The target is the ribonuclease P protein component of Chlamydia trachomatis serovar L2.

Target sequence: MSRLTLPKNARLLKRKQFVYVQRNGRCCRADQVTLRVVPSRHSNTSKVGITVSKKFGKAHQRNRFKRIVREAFRHVRPNLPGCQVVISPRGNSQPDFLKLSEELLQRIPEALPLASSSRC

Starting nanobody: QVQLVESGGGMVQPGGSLRLSCAASGFSIDDGPMSWVRRAPGKGPEWVSTISVRYGYIDYADSVKGRFTISRDNAKNTLYLQMNSLKPEDTALYYCAKWSVRSRISYDYWGQGTQVTVSS

Here is the predicted structure of the unmutated complex.
Amino acid sequence: MSRLTLPKNARLLKRKQFVYVQRNGRCCRADQVTLRVVPSRHSNTSKVGITVSKKFGKAHQRNRFKRIVREAFRHVRPNLPGCQVVISPRGNSQPDFLKLSEELLQRIPEALPLASSSRC
Amino acid sequence: QVQLVESGGGMVQPGGSLRLSCAASGFSIDDGPMSWVRRAPGKGPEWVSTISVRYGYIDYADSVKGRFTISRDNAKNTLYLQMNSLKPEDTALYYCAKWSVRSRISYDYWGQGTQVTVSS
């Protein structure tokens, strides 16, 4: 179960998508990561992009950060509002998977411009 | 306590249809994401579909998109999986599962499963 990879439709794959989210997204500085979040217009599912600067560490350290974030996002994705989010490190430490998962569940909905935009 | 009871499995010819049910007790199926997972003979578990009511999240594995539909009935506290255009590769034991942020495998409760066999 937890070995399922993050599907392509859950990833921001194109540079235009990243730039849009970084330019238009509300910035939220959480404990372990910085988030930039925009609401999604056409999907009840969320998408994630990850940016890690070279100052974070060597390539294997940057790849480990990306892997942990992808796994945490995949884990919580069904319980997030429809949005696009770009995630970057806050500081130089690797995030903890369970703490990151809880952080995403709390902070992503708080960062959306319309708190009442969910539909039931 | 939390219980999940699957039903509706059986033997069907290729191209046929089945509707699986998952009766939940001890919690509301609206509290968080619910999933269908299947295990084919000699293979590991494969995620099939997830629904979450809070944000209107619905998603499917690529292998079942367009053929399977997940749904729910709050009055009966029951999750459904409508399976159309069934193929031999859909043969598996089908489980419903209750999502948990605290479980690294994403699910903390499972039913006993219901067998679906697609063969001529």
């Amino acid at each position: 179960m937890s070995r399922l990879t993050l599907p392509k439709n859950a990833r921001l794959l194109k540079r235009k998508q990243f730039v849009y989210v970084q330019r238009n997204g509300r910035c939220c500085r959480a404990d372990q990561v910085t988030l930039r979040v925009v609401p999604s217009r056409h999907s009840n599912t969320s998408k994630v992009g990850i940016t890690v600067s070279k100052k974070f560490g060597k390539a294997h350290q940057r790849n480990r950060f990306k892997r942990i974030v992808r796994e945490a996002f995949r884990h919580v994705r069904p319980n997030l509002p429809g949005c696009q989010v770009v995630i970057s490190p806050r500081g130089n430490s690797q995030p903890d998977f369970l703490k990151l998962s809880e952080e995403l569940l709390q902070r992503i909905p708080e960062a959306l411009p319309l708190a009442s935009s969910s539909r039931c | 306590q939390v219980q999940l009871v699957e039903s509706g499995g059986g033997m069907v010819q290729p191209g046929g249809s089945l509707r699986l049910s998952c009766a939940a007790s001890g919690f509301s199926i609206d509290d968080g994401p619910m999933s269908w997972v299947r295990r084919a003979p000699g293979k590991g578990p494969e995620w099939v579909s997830t629904i979450s009511v809070r944000y209107g999240y619905i998603d499917y594995a690529d292998s079942v998109k367009g053929r399977f539909t997940i749904s729910r009935d709050n009055a009966k506290n029951t999750l459904y999986l409508q399976m159309n255009s069934l193929k031999p590769e859909d043969t598996a034991l089908y489980y419903c599962a209750k999502w948990s942020v605290r479980s690294r495998i994403s699910y903390d409760y499972w039913g006993q499963g219901t067998q679906v066999t697609v063969s001529s």

All structures and binding effects described here are computed, not measured.

Predicted binding after swapping Y to F at binder position 55 (numbered sequentially along the chain) is weaker. In the starting design, our reference, this CDR2 tyrosine rests against target N79, L80 and P81. Phenylalanine keeps the ring, yet the mutant has no reliable pose. The hydroxyl seems to matter, though the contacts do not show why.

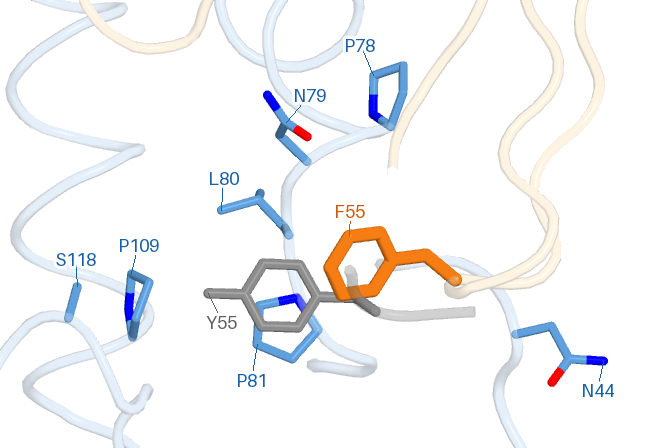
Y to F at position 55, with the old side chain gray, the new one orange, and target residues including N79, L80 and P81 blue. In every panel, a dashed line is a polar contact in that particular model; the text counts only contacts that most of the models share.

Our model suggests that Y to S at position 57 greatly hinders recognition of the target. In CDR2, Y57 lies against target T45, R77 and P78 and hydrogen-bonds to R77. Serine is probably too small to cover that surface, and the mutant cannot be placed with confidence.

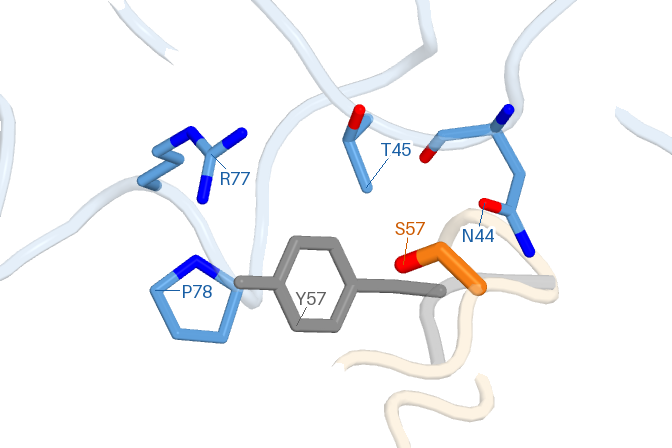
Y to S at position 57, overlaid on the reference pose, with target N44, T45, R77 and P78.

Swap G to I at position 56 and the nanobody ends up a weaker predicted binder. The backbone of G56 in CDR2 hydrogen-bonds to target N44, while the mutant's placement is uncertain. A branched side chain may disfavor a loop shape that glycine allows.

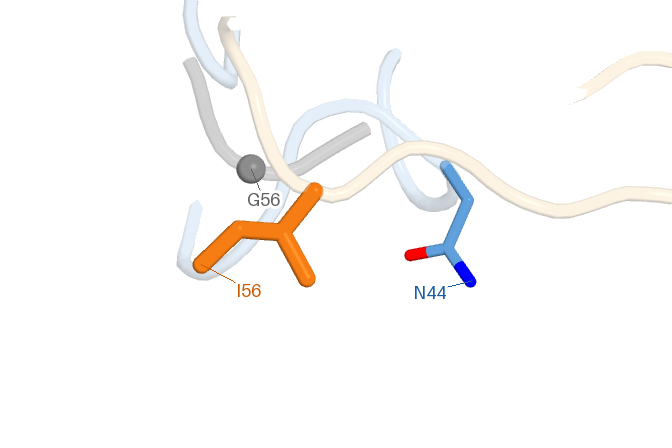
G to I at position 56, with target N44.

The model says R to G at position 54 sharply weakens the interface. R54 in CDR2 only grazes target R119, too little to explain why the mutant lacks a dependable pose. Glycine may make the loop too flexible.

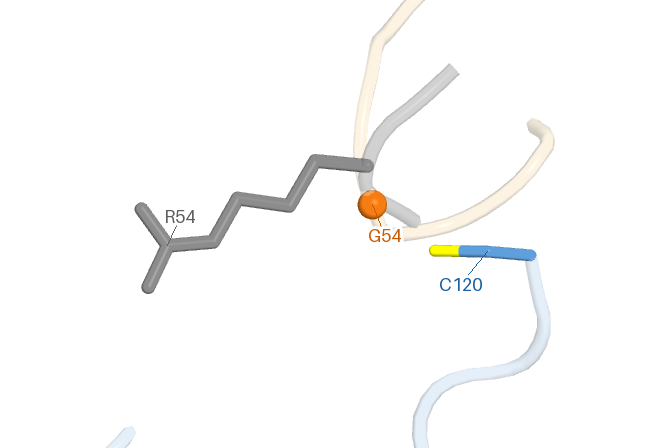
R to G at position 54, overlaid on the reference pose, with target C120.

The mutant with S to D at position 103 underperforms the reference in predicted binding. S103 in CDR3 hydrogen-bonds through its backbone to target H75. Aspartate could in principle do likewise, but no convincing complex emerges, perhaps because the added charge disturbs the loop.

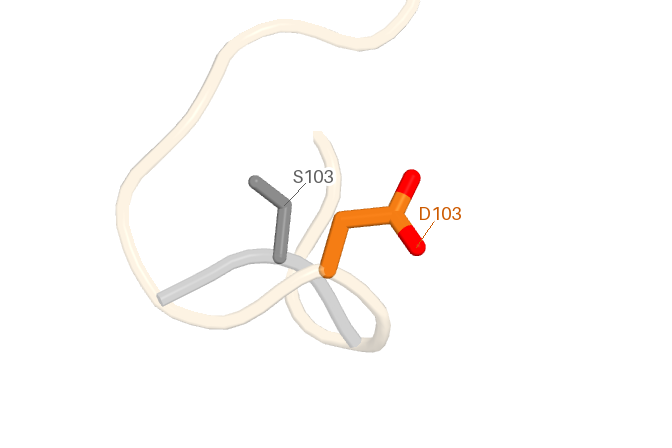
S to D at position 103, with no target residue close enough to draw.

Modelled binding after S to P at position 106 is about the same. The hydrogen bond from this CDR3 serine to target H75 gives way to a glancing contact. Binder G56 also loses its bond to target N44, and binder Y57 its packing against target T45. These contacts appear dispensable here. The starting design remains the reference.

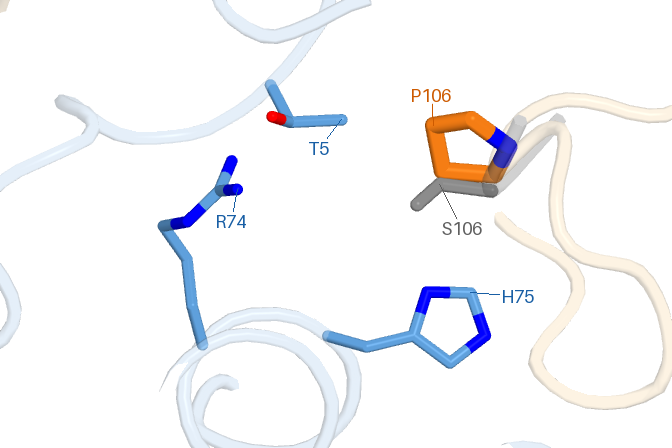
S to P at position 106, with target T5, R74 and H75.

Our model suggests that Y to F at position 57 severely impairs recognition. The swap removes the hydroxyl, the likely source of the hydrogen bond to target R77, and leaves no trustworthy pose. Taken with the serine mutant, this suggests that neither a ring nor a hydroxyl is enough alone.

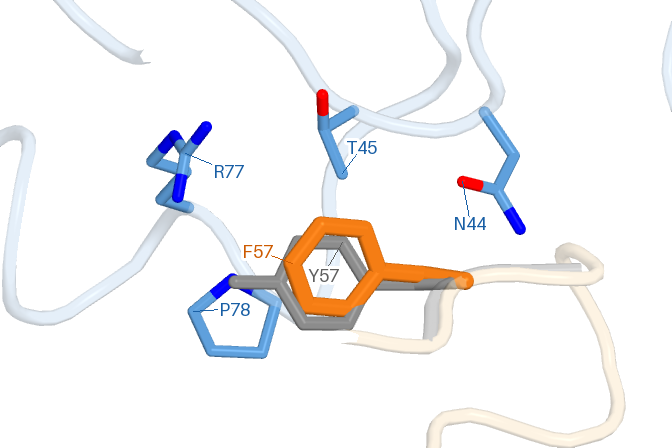
Y to F at position 57, overlaid on the reference pose, with target N44, T45, R77 and P78.

Swap P to S at position 33 and the nanobody is predicted to end up a much stronger binder. P33 in CDR1 sits against target P78 and N79. Serine instead hydrogen-bonds to N79 through both backbone and side chain, plausibly because it supplies the amide hydrogen and hydroxyl that proline lacks.

The pose also shifts. The backbone bond to target N44 passes from binder G56 to I58, binder R104 gains packing against target L98, and binder Y57 leaves target T45. This mutant becomes the reference.

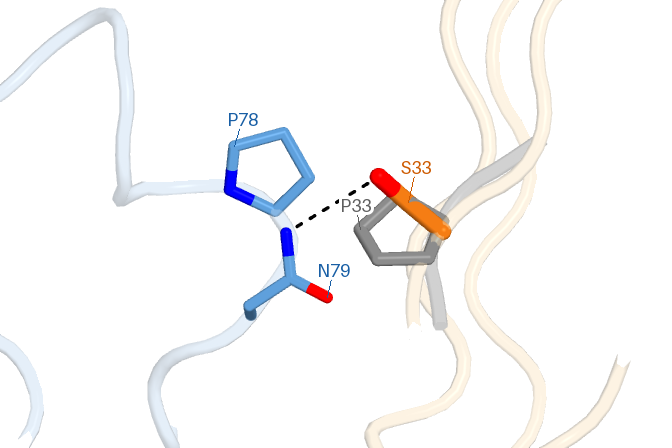
P to S at position 33, with target P78 and N79.

The model says R to Y at position 102 greatly weakens the interface. R102 in CDR3 forms a salt bridge with target E102, where tyrosine offers only a hydrogen bond. The binder moves, parting its V101 from target E102 and its R104 from target L98. The charge pair probably anchors this stretch of loop.

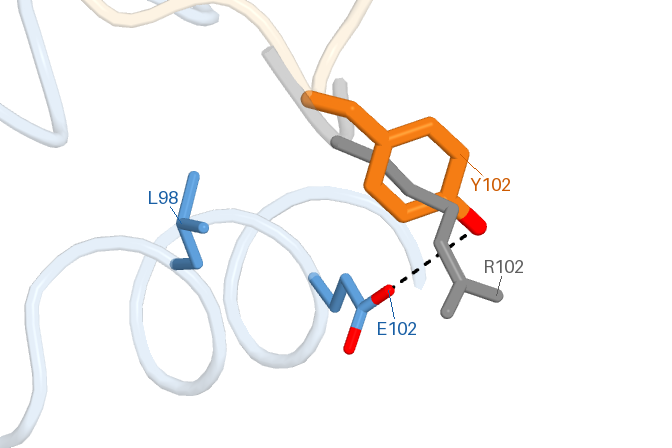
R to Y at position 102, with target L98 and E102.

The mutant with Y to W at position 57 falls far below the reference in computed binding. Y57 now nestles against target S43, N44, R77 and P78, whereas tryptophan yields no reliable pose. With serine and phenylalanine also faring badly, the site seems to need tyrosine's particular shape and polarity.

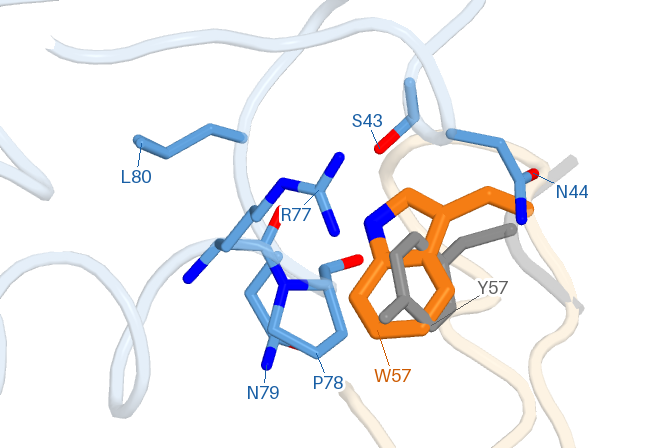
Y to W at position 57, overlaid on the reference pose, with target residues including S43, N44, R77 and P78.

Predicted binding after I to L at position 58 is much weaker. This CDR2 position keeps its backbone hydrogen bond to target N44, while binder R104 loses contact with target L98. The local contacts do not explain so large a drop. Isoleucine's branching next to the backbone may help hold the binder's shape.

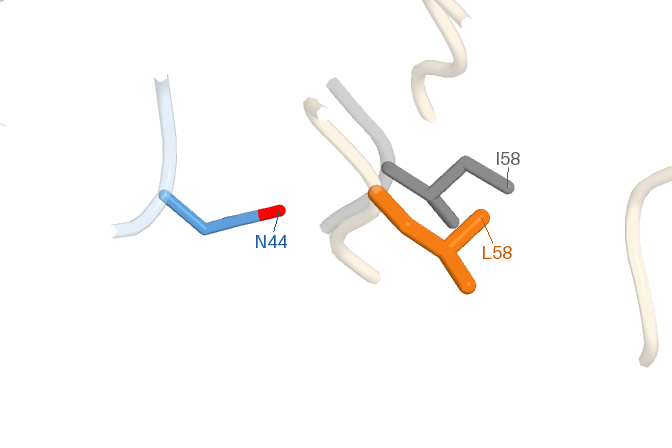
I to L at position 58, with target N44.

Our model suggests that W to Y at position 99 strongly hinders recognition. W99 in CDR3 hydrogen-bonds to the backbone of target H75 and presses against target H75, V76, N79 and L105. The mutant cannot be reliably positioned, and its smaller ring probably cannot match both the indole's breadth and its bonding geometry.

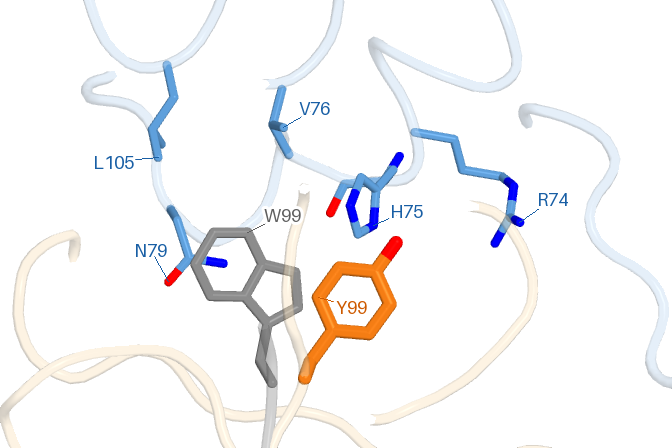
W to Y at position 99, overlaid on the reference pose, with target R74, H75, V76, N79 and L105.

Swap I to S at position 105 and the nanobody ends up a stronger binder in the model. I105 in CDR3 has no consistent target contact, while serine brushes target M1 and S2, and binder framework V37 gains packing against M1. A small polar residue may accommodate the target's N terminus better, though the direct contacts explain little. This mutant, which retains S33, becomes the reference.

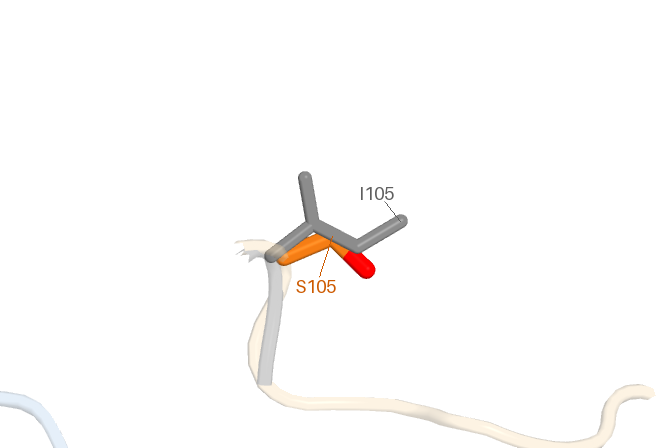
I to S at position 105, with no target residue close enough to draw.

The model says V to Y at position 101 weakens the interface by a wide margin. V101 in CDR3 fits against target S101, E102 and L105, and its backbone hydrogen-bonds to target H75. Tyrosine gives no convincing pose and is probably too bulky for this helical surface.

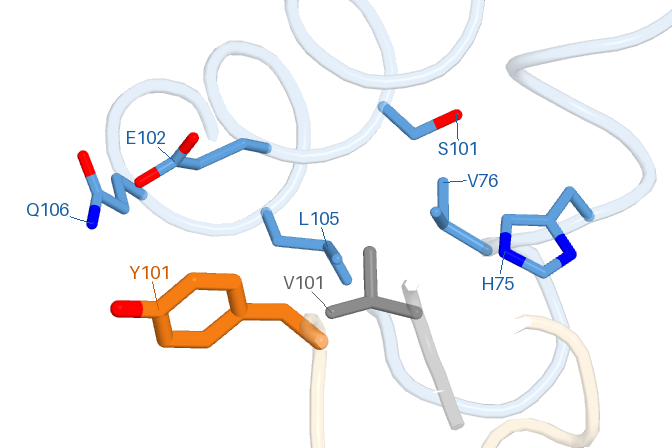
V to Y at position 101, with target residues including H75, S101, E102 and L105.

The mutant with D to W at position 59 badly underperforms the reference in predicted binding. D59 in CDR2, paired with target R77 in the starting design, now forms a salt bridge with target R3. Tryptophan removes the charge and adds bulk, either of which could explain the mutant's uncertain placement.

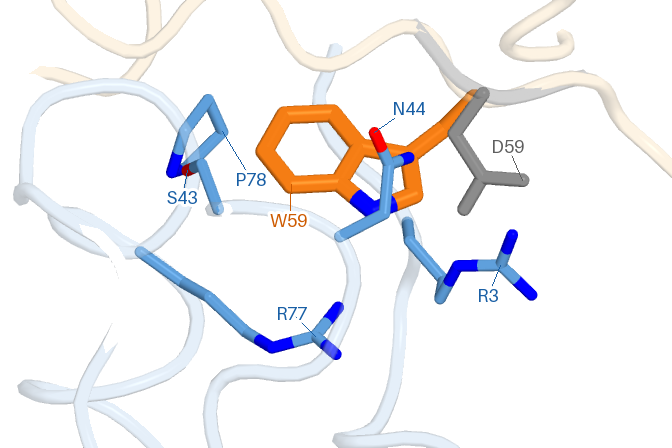
D to W at position 59, overlaid on the reference pose, with target residues including R3 and R77.

Computed binding after I to N at position 58 is far weaker. The reference's bond to target N44 uses backbone atoms that asparagine also has, yet no dependable pose results. Since leucine also fares poorly, isoleucine's shape seems to matter as well as any hydrophobic contribution.

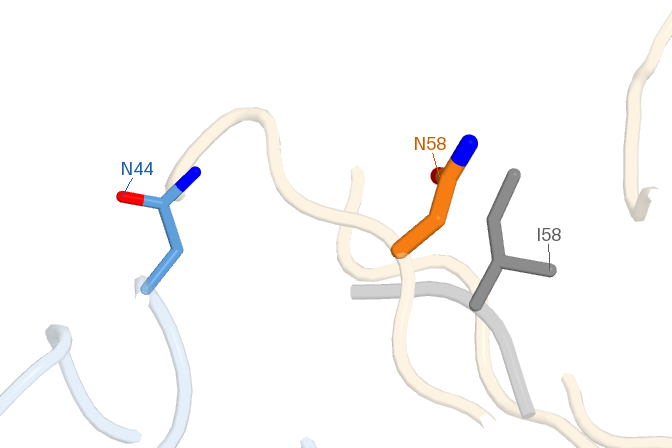
I to N at position 58, with target N44.

The best design overall carries P to S at position 33 and I to S at position 105. Its predicted binding is far better than the starting design's, and its interface is modelled with confidence.

Final nanobody: QVQLVESGGGMVQPGGSLRLSCAASGFSIDDGSMSWVRRAPGKGPEWVSTISVRYGYIDYADSVKGRFTISRDNAKNTLYLQMNSLKPEDTALYYCAKWSVRSRSSYDYWGQGTQVTVSS

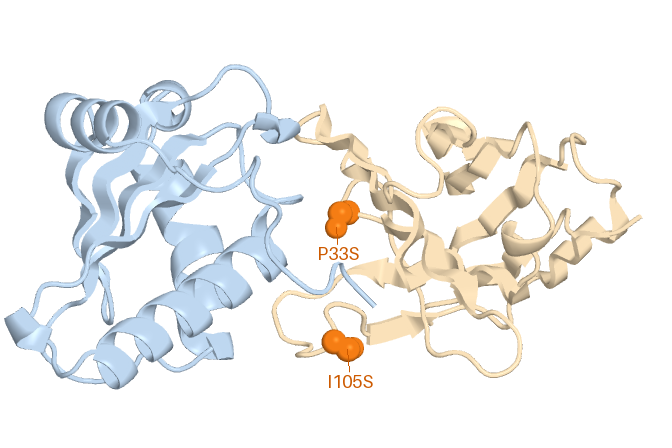
The whole final complex, with the target pale blue, the binder pale orange, and the side chains that differ from the start as orange spheres.

The predictions favor a binder that grips both the target's P78 to P81 loop and the helical surfaces around its H75 and E102. At the loop, they favor a small hydrogen-bonding serine at binder position 33, facing target N79, and tyrosines at 55 and 57. Alongside these, isoleucine at binder position 58 bonds through its backbone to target N44, and an acidic side chain at 59 pairs with target R3.

Against the helices, the favored binder has a broad tryptophan at 99, a compact valine at 101 and a positive arginine at 102, with a small polar serine preferred to isoleucine at 105. The predictions argue against removing either tyrosine's hydroxyl, enlarging binder positions 57 or 101, shrinking 99, or giving up either salt bridge. They also favor keeping binder R54, G56, I58 and S103, since even residues with only faint or backbone contacts can be costly to swap.